The target is urease subunit gamma.

Target sequence: MRLTPSDQEKLLLSVAGMVARDRLARGVRLNHPEAVALLATWVLERARDGDASVEQLMDDGRRVLTREQLMDGIPELLDEVQVEATFPDGRKLVTLHHPVA

Starting nanobody, numbered sequentially along the chain like the target: QVQLQESGGGLVQPGGSLRLSCAASGSLSSNNAMGWYRQVPGKERELVATITSDGSTHFADSARGRFTISRGNAKNTVYLQMNNLKPEDTAVYYCWSLDEDGYALNTWGQGTQVTVSS

Co-folded model of the target and the binder:
Amino acid sequence: MRLTPSDQEKLLLSVAGMVARDRLARGVRLNHPEAVALLATWVLERARDGDASVEQLMDDGRRVLTREQLMDGIPELLDEVQVEATFPDGRKLVTLHHPVA
Amino acid sequence: QVQLQESGGGLVQPGGSLRLSCAASGSLSSNNAMGWYRQVPGKERELVATITSDGSTHFADSARGRFTISRGNAKNTVYLQMNNLKPEDTAVYYCWSLDEDGYALNTWGQGTQVTVSS
């Protein structure tokens, strides 16, 4: 069985998100790719669960990470994170604006 | 909604010990990490110790060997045993929890003051 390029990208993102969550739970401050992966996978998981709207995820996404959890300068690099996610009723674009205060 | 309440802070002489406690109330996920951060006025919060849902512990270099972290049987309480306290350990200590199930909403306590006076 071969994975499509889209399946490969989703798998890589999922693994990166798992690594980021493990580092976060151990108190290790995240770098930029880890922060993006954590936010993106958080969106993907919530969309699959189907219990939140795009608007709810955009609002909640500002409370997923704090400055203390990120390396210096990373909050300022996270201006927008865009994720195309599959909801029970179709594919939708979720844009997290300034997800770290 | 999870709420965290710290206790056990206070004034102690150098070389002394304190045990901090934190109790979680509300909807605590069964897969959660808990731990402690501290903040000296004018500085950012810094890690002290964490304990993951599987019981693994992690310490900042400044705490390793002097502090231990443990959980209560129901996993809604976390303890920080601080031994051989030094003046540089003076800070506000914050309980922290993280939902490991991927919703990743942080919860912070209000903080408890620890003062190590010489």
């Amino acid at each position: 069985m071969r994975l499509t390029p889209s399946d490969q990208e989703k798998l890589l993102l999922s693994v990166a998100g798992m690594v980021a969550r493990d580092r976060l739970a151990r108190g290790v401050r995240l770098n930029h790719p880890e922060a993006v992966a954590l936010l993106a996978t958080w969106v993907l998981e919530r969309a699959r669960d189907g219990d939140a709207s795009v608007e709810q995820l955009m609002d909640d996404g500002r409370r997923v990470l704090t400055r203390e959890q990120l390396m210096d300068g990373i909050p300022e690099l996270l201006d927008e994170v865009q994720v195309e996610a599959t909801f029970p009723d179709g594919r939708k674009l979720v844009t997290l604006h300034h997800p770290v205060a | 909604q999870v709420q965290l309440q710290e206790s056990g802070g206070g004034l102690v002489q150098p070389g002394g010990s304190l045990r901090l406690s934190c109790a979680a109330s509300g909807s605590l996920s069964s897969n959660n990490a808990m731990g402690w951060y501290r903040q000296v006025p004018g500085k950012e919060r810094e890690l002290v110790a964490t304990i993951t849902s599987d019981g693994s512990t992690h310490f900042a270099d400044s705490a390793r060997g002097r502090f231990t972290i443990s959980r209560g049987n129901a996993k809604n309480t976390v303890y920080l045993q601080m031994n051989n306290l030094k003046p540089e350990d003076t800070a506000v200590y914050y309980c922290w929890s993280l939902d490991e199930d991927g919703y990743a909403l942080n919860t912070w306590g209000q903080g408890t003051q620890v003062t190590v006076s010489s």

All structures and outcomes here come from computation, with no affinity ever measured.

With methionine in place of Trp96 and serine in place of Asn106, both in the binder's CDR3 loop, the complex is predicted to form less readily. Neither version adopts a reliable pose, so contacts cannot explain the decline. The starting nanobody remains the parent sequence, on which the next design is built.

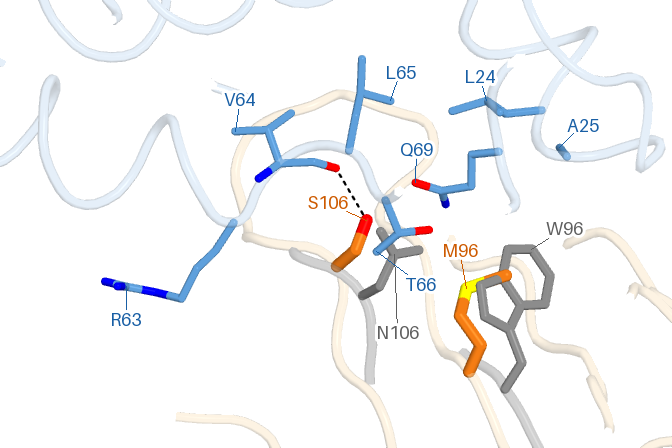
Positions 96 and 106 mutated to methionine and serine, with the target's Ala25, Val64 and Gln69; in close-ups, old side chains are gray, new ones orange and target residues blue. Only one of the repeated predictions is pictured each time, with dashes for its possible hydrogen bonds; the text follows the consensus of the predictions, so the two can differ.

Introduce phenylalanine in place of Thr52 in CDR2 and valine in place of Tyr103 in CDR3, and what you get is no real shift in predicted binding. The placement is still uncertain, and the parent sequence stays.

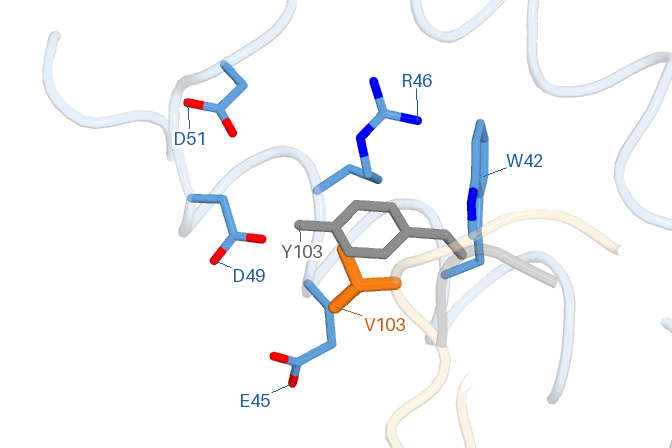
Valine in place of Tyr103, with the target's Trp42, Arg46 and Asp49.

If we introduce valine in place of Ala33 in CDR1 and asparagine in place of Tyr103, we see looser predicted binding. There is no dependable interface to interpret, and both mutations are dropped.

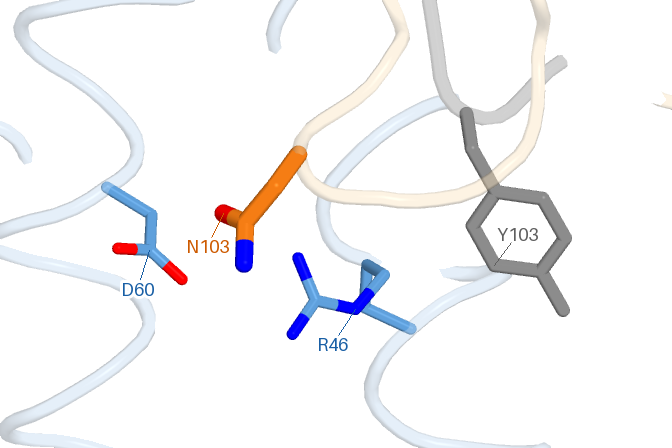
Asparagine in place of Tyr103, with the old binder overlaid on the new pose and the target's Arg46 and Asp60.

As a result of asparagine in place of Gly102 and aspartate in place of Tyr103, predicted affinity decreases. These CDR3 mutations trade flexibility and an aromatic ring for polar groups, but the pose is too uncertain to show what matters. Neither is kept.

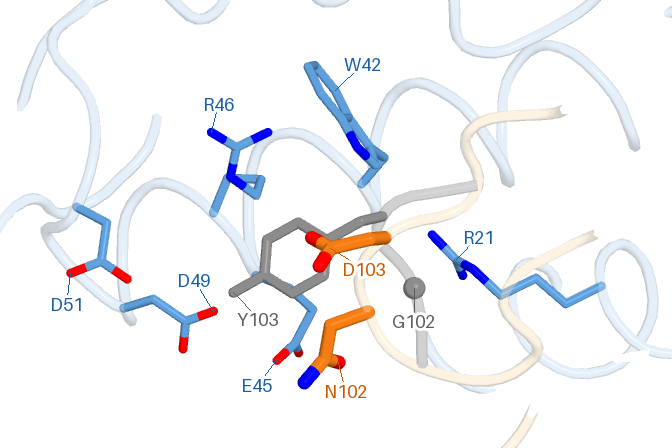
Asn102 and Asp103 in the mutated binder, with the target's Arg21, Trp42 and Arg46.

In the design with methionine in place of Glu100, the binder's predicted hold is stronger. A well-defined pose emerges, with this CDR3 methionine resting against Ala25 on a target helix. A flexible, nonpolar side chain probably suits alanine's methyl group better than a carboxylate, which is costly to strip of water. This design becomes the parent sequence.

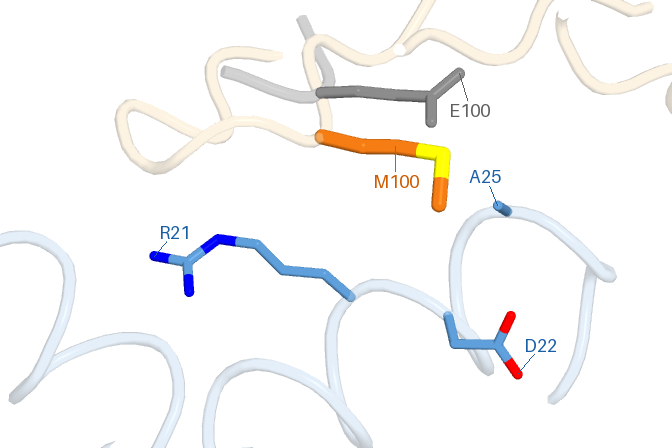
Methionine in place of Glu100, with the target's Arg21, Asp22 and Ala25.

With valine in place of Thr52 and proline in place of Tyr103, the complex is predicted to form more readily. Thr52 only grazes the target's Ala25, whereas valine, similar in shape but wholly nonpolar, packs against it. Proline gives up tyrosine's hydrogen bond and packing with the target's Asp49, keeps the backbone hydrogen bond to Trp42, and lies against Glu45 and Arg46. Better packing or a stiffer CDR3 could be responsible, and both mutations enter the parent sequence.

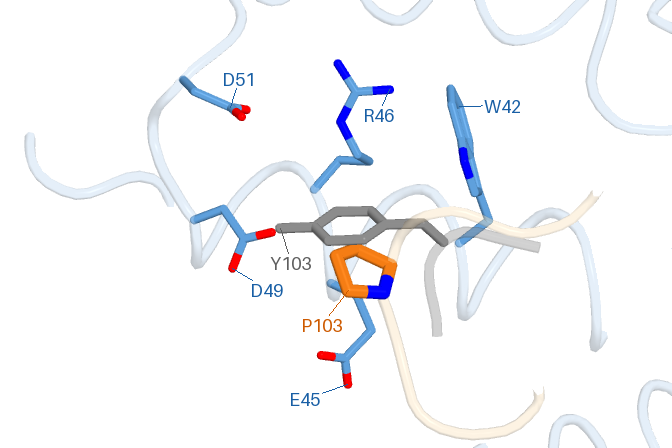
Proline in place of Tyr103, with the target's Trp42, Glu45, Arg46 and Asp49.

Introduce valine in place of Met100 and histidine in place of Asn106, and you get a steep decline in predicted binding. In the parent sequence, Met100 covers the target's Ala25, while Asn106 hydrogen-bonds to Gln69 and the backbone of Val64. The new design has no reliable pose and is discarded; either mutation could be the cause.

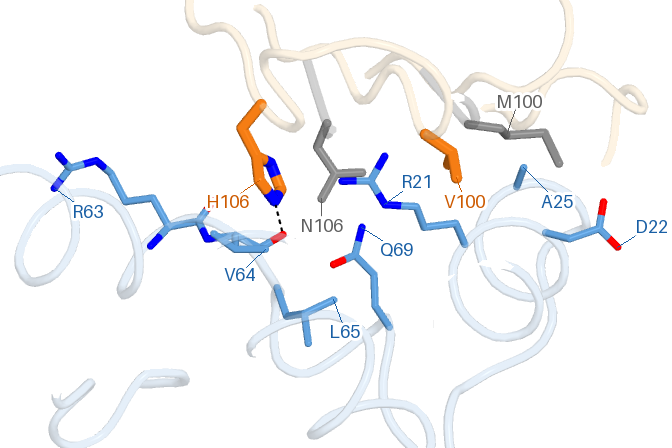
Val100 and His106 in the mutated binder, with the target's Ala25, Val64 and Gln69.

If we introduce aspartate in place of Gly102 and leucine in place of Asn106, we see looser modelled binding. Glycine's backbone hydrogen bond to the target's Arg21 disappears, and aspartate finds no lasting partner. Leucine's side chain cannot make asparagine's hydrogen bonds and, in a different pose, meets the target's Leu11 and Leu12. That greasy contact apparently fails to compensate, and the parent sequence stands.

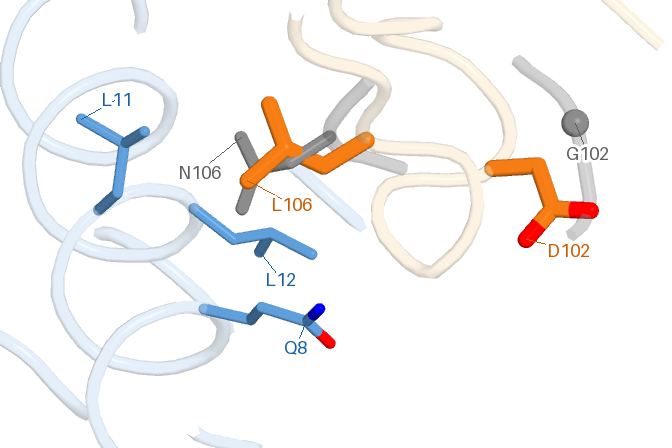
Asp102 and Leu106 in the mutated binder, with the old binder overlaid on the new pose and the target's Gln8, Leu11 and Leu12.

As a result of isoleucine in place of Leu98 and tyrosine in place of Asp101, both in CDR3, predicted affinity decreases sharply. Residue 98 leaves the target's Leu24 and Ala25 for Arg21, and residue 101, formerly just brushing Arg21, packs against Met18. The binder's framework Tyr37 also loses the target's Glu68. Uncovering the Leu24 and Ala25 patch may be the main cost, and the pair is rejected.

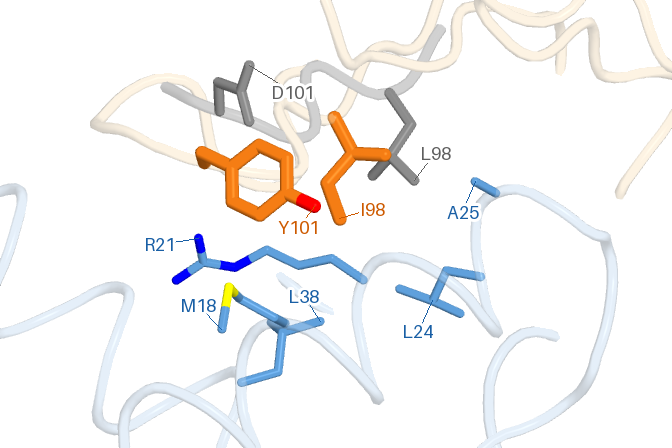
Ile98 and Tyr101 in the mutated binder, with the target's Met18, Arg21, Leu24 and Ala25.

In the design with threonine in place of His58 in CDR2, the predicted hold is essentially unchanged. Threonine packs against the target's Arg26 as histidine does and adds a hydrogen bond to its backbone, while the binder's Trp96 gains contact with Ala25. Extra contacts need not bring a net gain, and His58 stays.

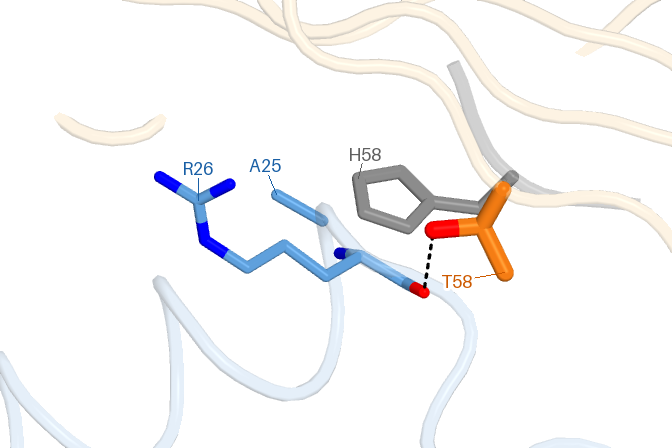
Threonine in place of His58, with the target's Ala25 and Arg26.

With alanine in place of Thr50 in CDR2, the complex is predicted to form far less readily. Threonine hydrogen-bonds to the backbone of the target's Ala25, while alanine, lacking a hydroxyl, scarcely reaches that residue. The binder's Trp96 gains contact with Ala25, and its framework Glu44 loses a salt bridge to the target's Arg67. The missing hydrogen bond is the likeliest explanation, and Thr50 is retained.

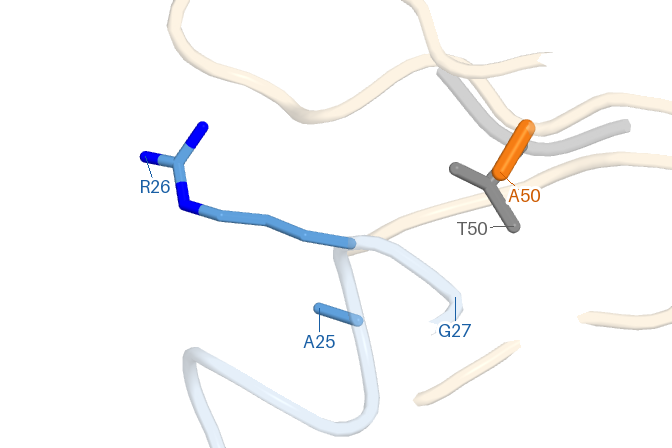
Alanine in place of Thr50, with the target's Ala25, Arg26 and Gly27.

Introduce glycine in place of Ala33, and you get a large decline in predicted binding. Removing this CDR1 methyl group all but ends the residue's packing against the target's Ala25, and may also loosen the backbone. Again the binder's Trp96 meets Ala25 and its Glu44 parts from Arg67. A snug fit around Ala25 appears important, and Ala33 stays.

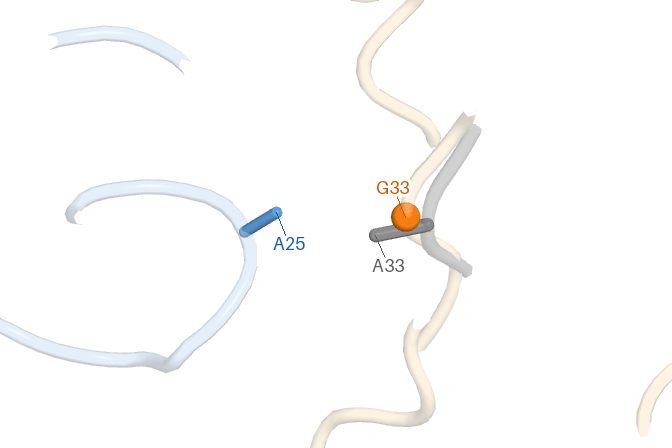
Glycine in place of Ala33, with the target's Ala25.

If we introduce tyrosine in place of Asn106, we see much looser predicted binding. No reliable pose survives this single mutation. Asparagine's compact amide probably fits between the target's Val64 backbone and Gln69 in a way that a bulky ring cannot. The parent sequence keeps Asn106.

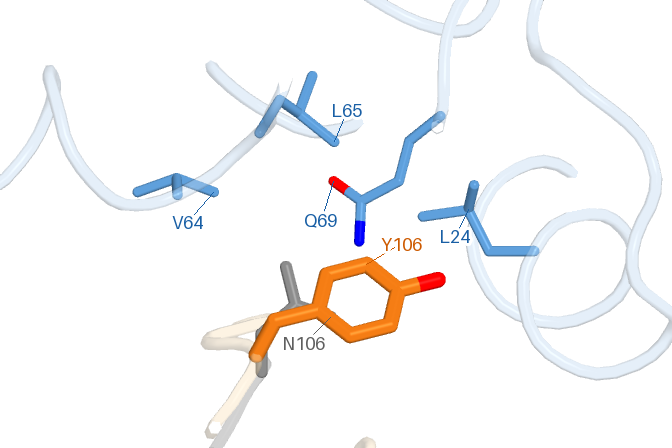
Tyrosine in place of Asn106, with the target's Val64, Leu65 and Gln69.

With valine in place of Leu105 in CDR3, predicted affinity holds about level. Leucine rests on the target's Leu38, and valine reaches Trp42 and Val64 as well. The binder's Leu98 gains the target's Arg21, but its Tyr37, Glu44 and Met100 lose Glu68, Arg67 and Ala25, respectively. Either aliphatic side chain seems to suit this hydrophobic site, and those losses are evidently not always costly. Leu105 is kept.

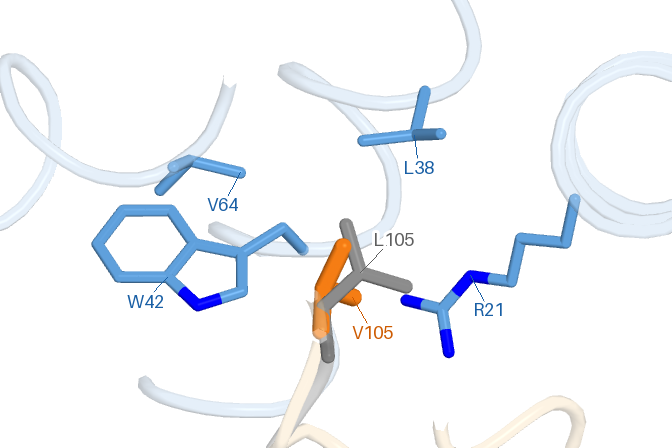
Valine in place of Leu105, with the target's Leu38, Trp42 and Val64.

In the design with aspartate in place of His58 and glutamate in place of Met100, the predicted hold is weaker. Aspartate keeps the packing against the target's Arg26 and adds a salt bridge. Glutamate bonds through its backbone to Arg21 but gives up methionine's contact with Ala25, which the binder's Trp96 now touches. The earlier gain from Met100 suggests that reversing it is the cost here. Neither mutation is adopted.

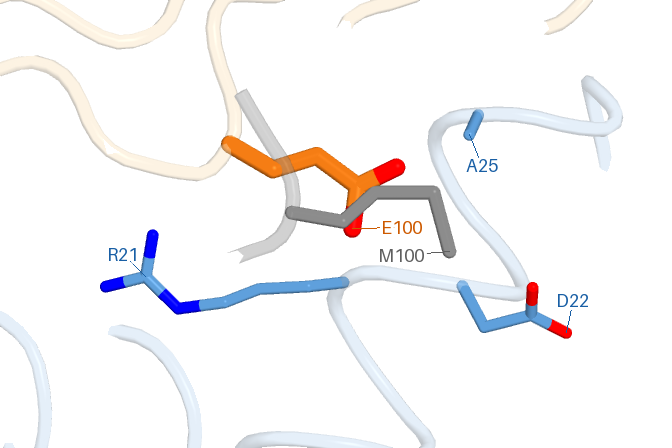
Glutamate in place of Met100, with the target's Arg21, Asp22 and Ala25.

With tyrosine in place of Met100 and valine in place of Leu105, the complex is predicted to form less readily. The pose shifts: tyrosine leaves the target's Ala25 to pack against Arg21 and hydrogen-bond to its backbone, while residue 105 trades Leu38 for Val64. The binder's Leu47 and Thr50 gain packing, but Ala33, Tyr37 and Glu44 lose contacts, and its Asp101 approaches the target's similarly charged Glu45. Since Val105 alone is tolerated, tyrosine is the likelier cause. The parent sequence stands.

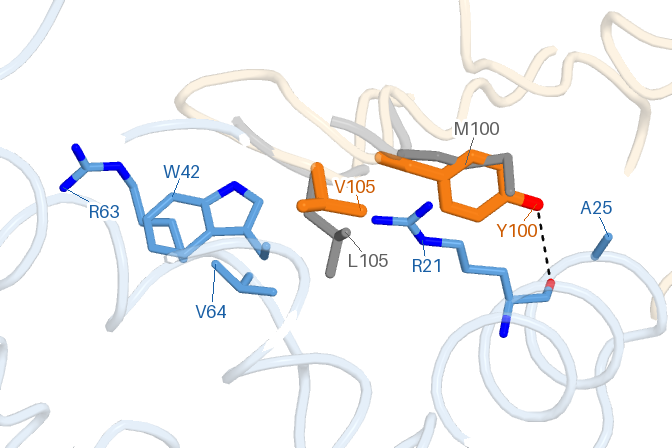
Tyr100 and Val105 in the mutated binder, with the old binder overlaid on the new pose and the target's Arg21, Ala25 and Val64.

Introduce glycine in place of Pro103 and lysine in place of Leu105, and you get a marked decline in predicted binding. Glycine loses proline's packing and its backbone hydrogen bond to the target's Trp42, while lysine abandons Leu38 for a salt bridge with Asp49. The binder's Leu98 gains Arg21, and its Tyr37 loses Glu68. A charge pair probably cannot repay the lost rigidity and nonpolar contact, and both mutations are dropped.

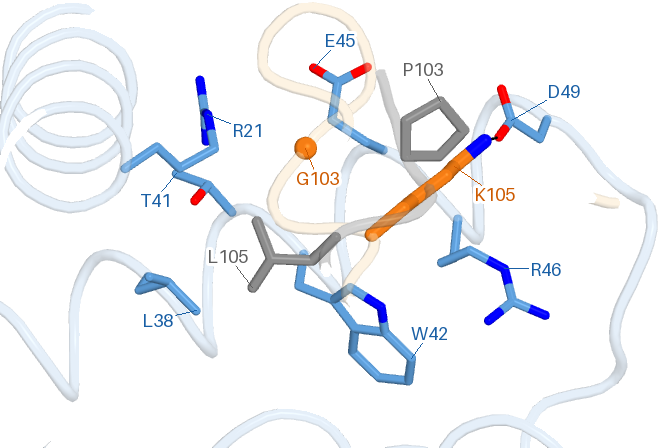
Gly103 and Lys105 in the mutated binder, with the target's Leu38, Trp42 and Asp49.

If we introduce glutamine in place of Pro103 and tyrosine in place of Leu105, we see looser predicted binding. Glutamine makes no persistent contact, tyrosine lies against the target's Trp42 instead of Leu38, and the binder's Glu44 loses its salt bridge. Larger, more polar side chains may fit this surface poorly, though their effects cannot be separated. The parent sequence is unchanged.

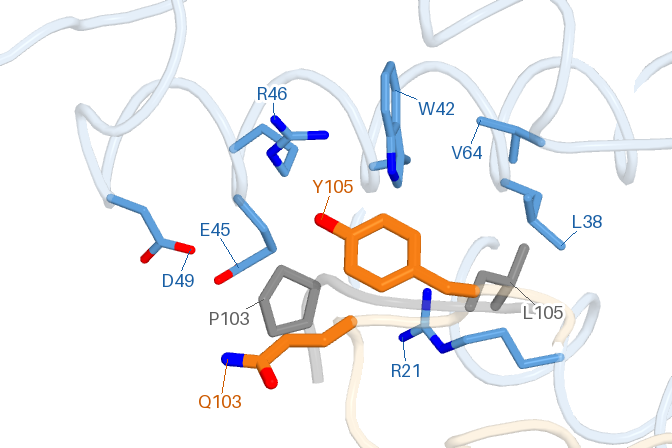
Gln103 and Tyr105 in the mutated binder, with the target's Leu38, Trp42 and Arg46.

As a result of phenylalanine in place of Leu98 and arginine in place of Ala104, predicted affinity increases. Phenylalanine keeps leucine's packing on the target's Leu24 and Ala25 and extends it to Arg21. Ala104 has no stable partner, and arginine sits near the target's Arg63, a pairing of like charges that offers no obvious benefit. The broader ring is the more plausible contributor, but neither mutation is tested alone. Both are carried forward.

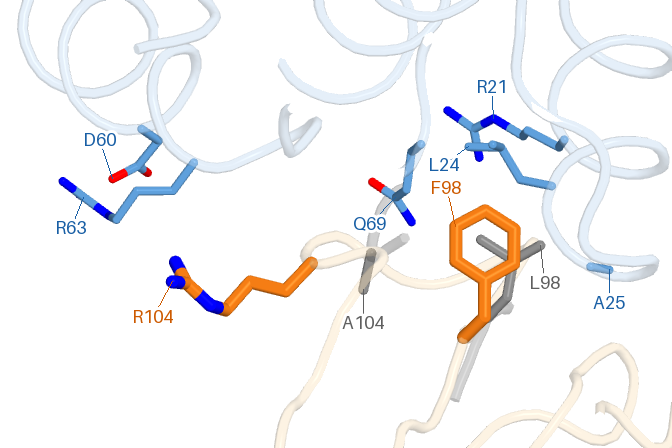
Phe98 and Arg104 in the mutated binder, with the target's Arg21, Leu24, Ala25 and Arg63.

This design is the best overall, with a confidently modelled interface and far better predicted binding than the start. It carries Val52, Phe98, Met100, Pro103 and Arg104.

Final sequence: QVQLQESGGGLVQPGGSLRLSCAASGSLSSNNAMGWYRQVPGKERELVATIVSDGSTHFADSARGRFTISRGNAKNTVYLQMNNLKPEDTAVYYCWSFDMDGPRLNTWGQGTQVTVSS

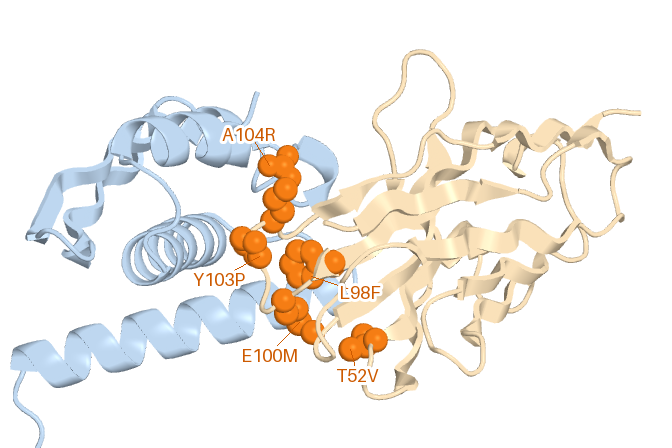
The whole final complex, with the target pale blue, the binder pale orange and side chains that differ from the start as orange spheres.

The predictions favor a binder that surrounds the target's helical stretch from Arg21 to Arg26, especially Ala25, with close-fitting nonpolar side chains: alanine at 33, valine at 52, phenylalanine at 98 and methionine at 100, alongside Trp96. They also favor small polar side chains that reach the target's backbone, Thr50 at Ala25 and Asn106 at Val64. Proline suits position 103 beside the target's Trp42 and Arg46, and leucine or valine suits 105 against Leu38. The binder's Asp54, Ser56 and His58 engage Arg26, with threonine tolerated at 58, while its framework Tyr37 and Arg45 meet Glu68 and its Glu44 now pairs with Arg29.

The predictions disfavor trimming the side chains at 33 or 50, placing a bulky ring at 106, and giving up nonpolar packing at 100 or 105 in designs that gain a salt bridge instead.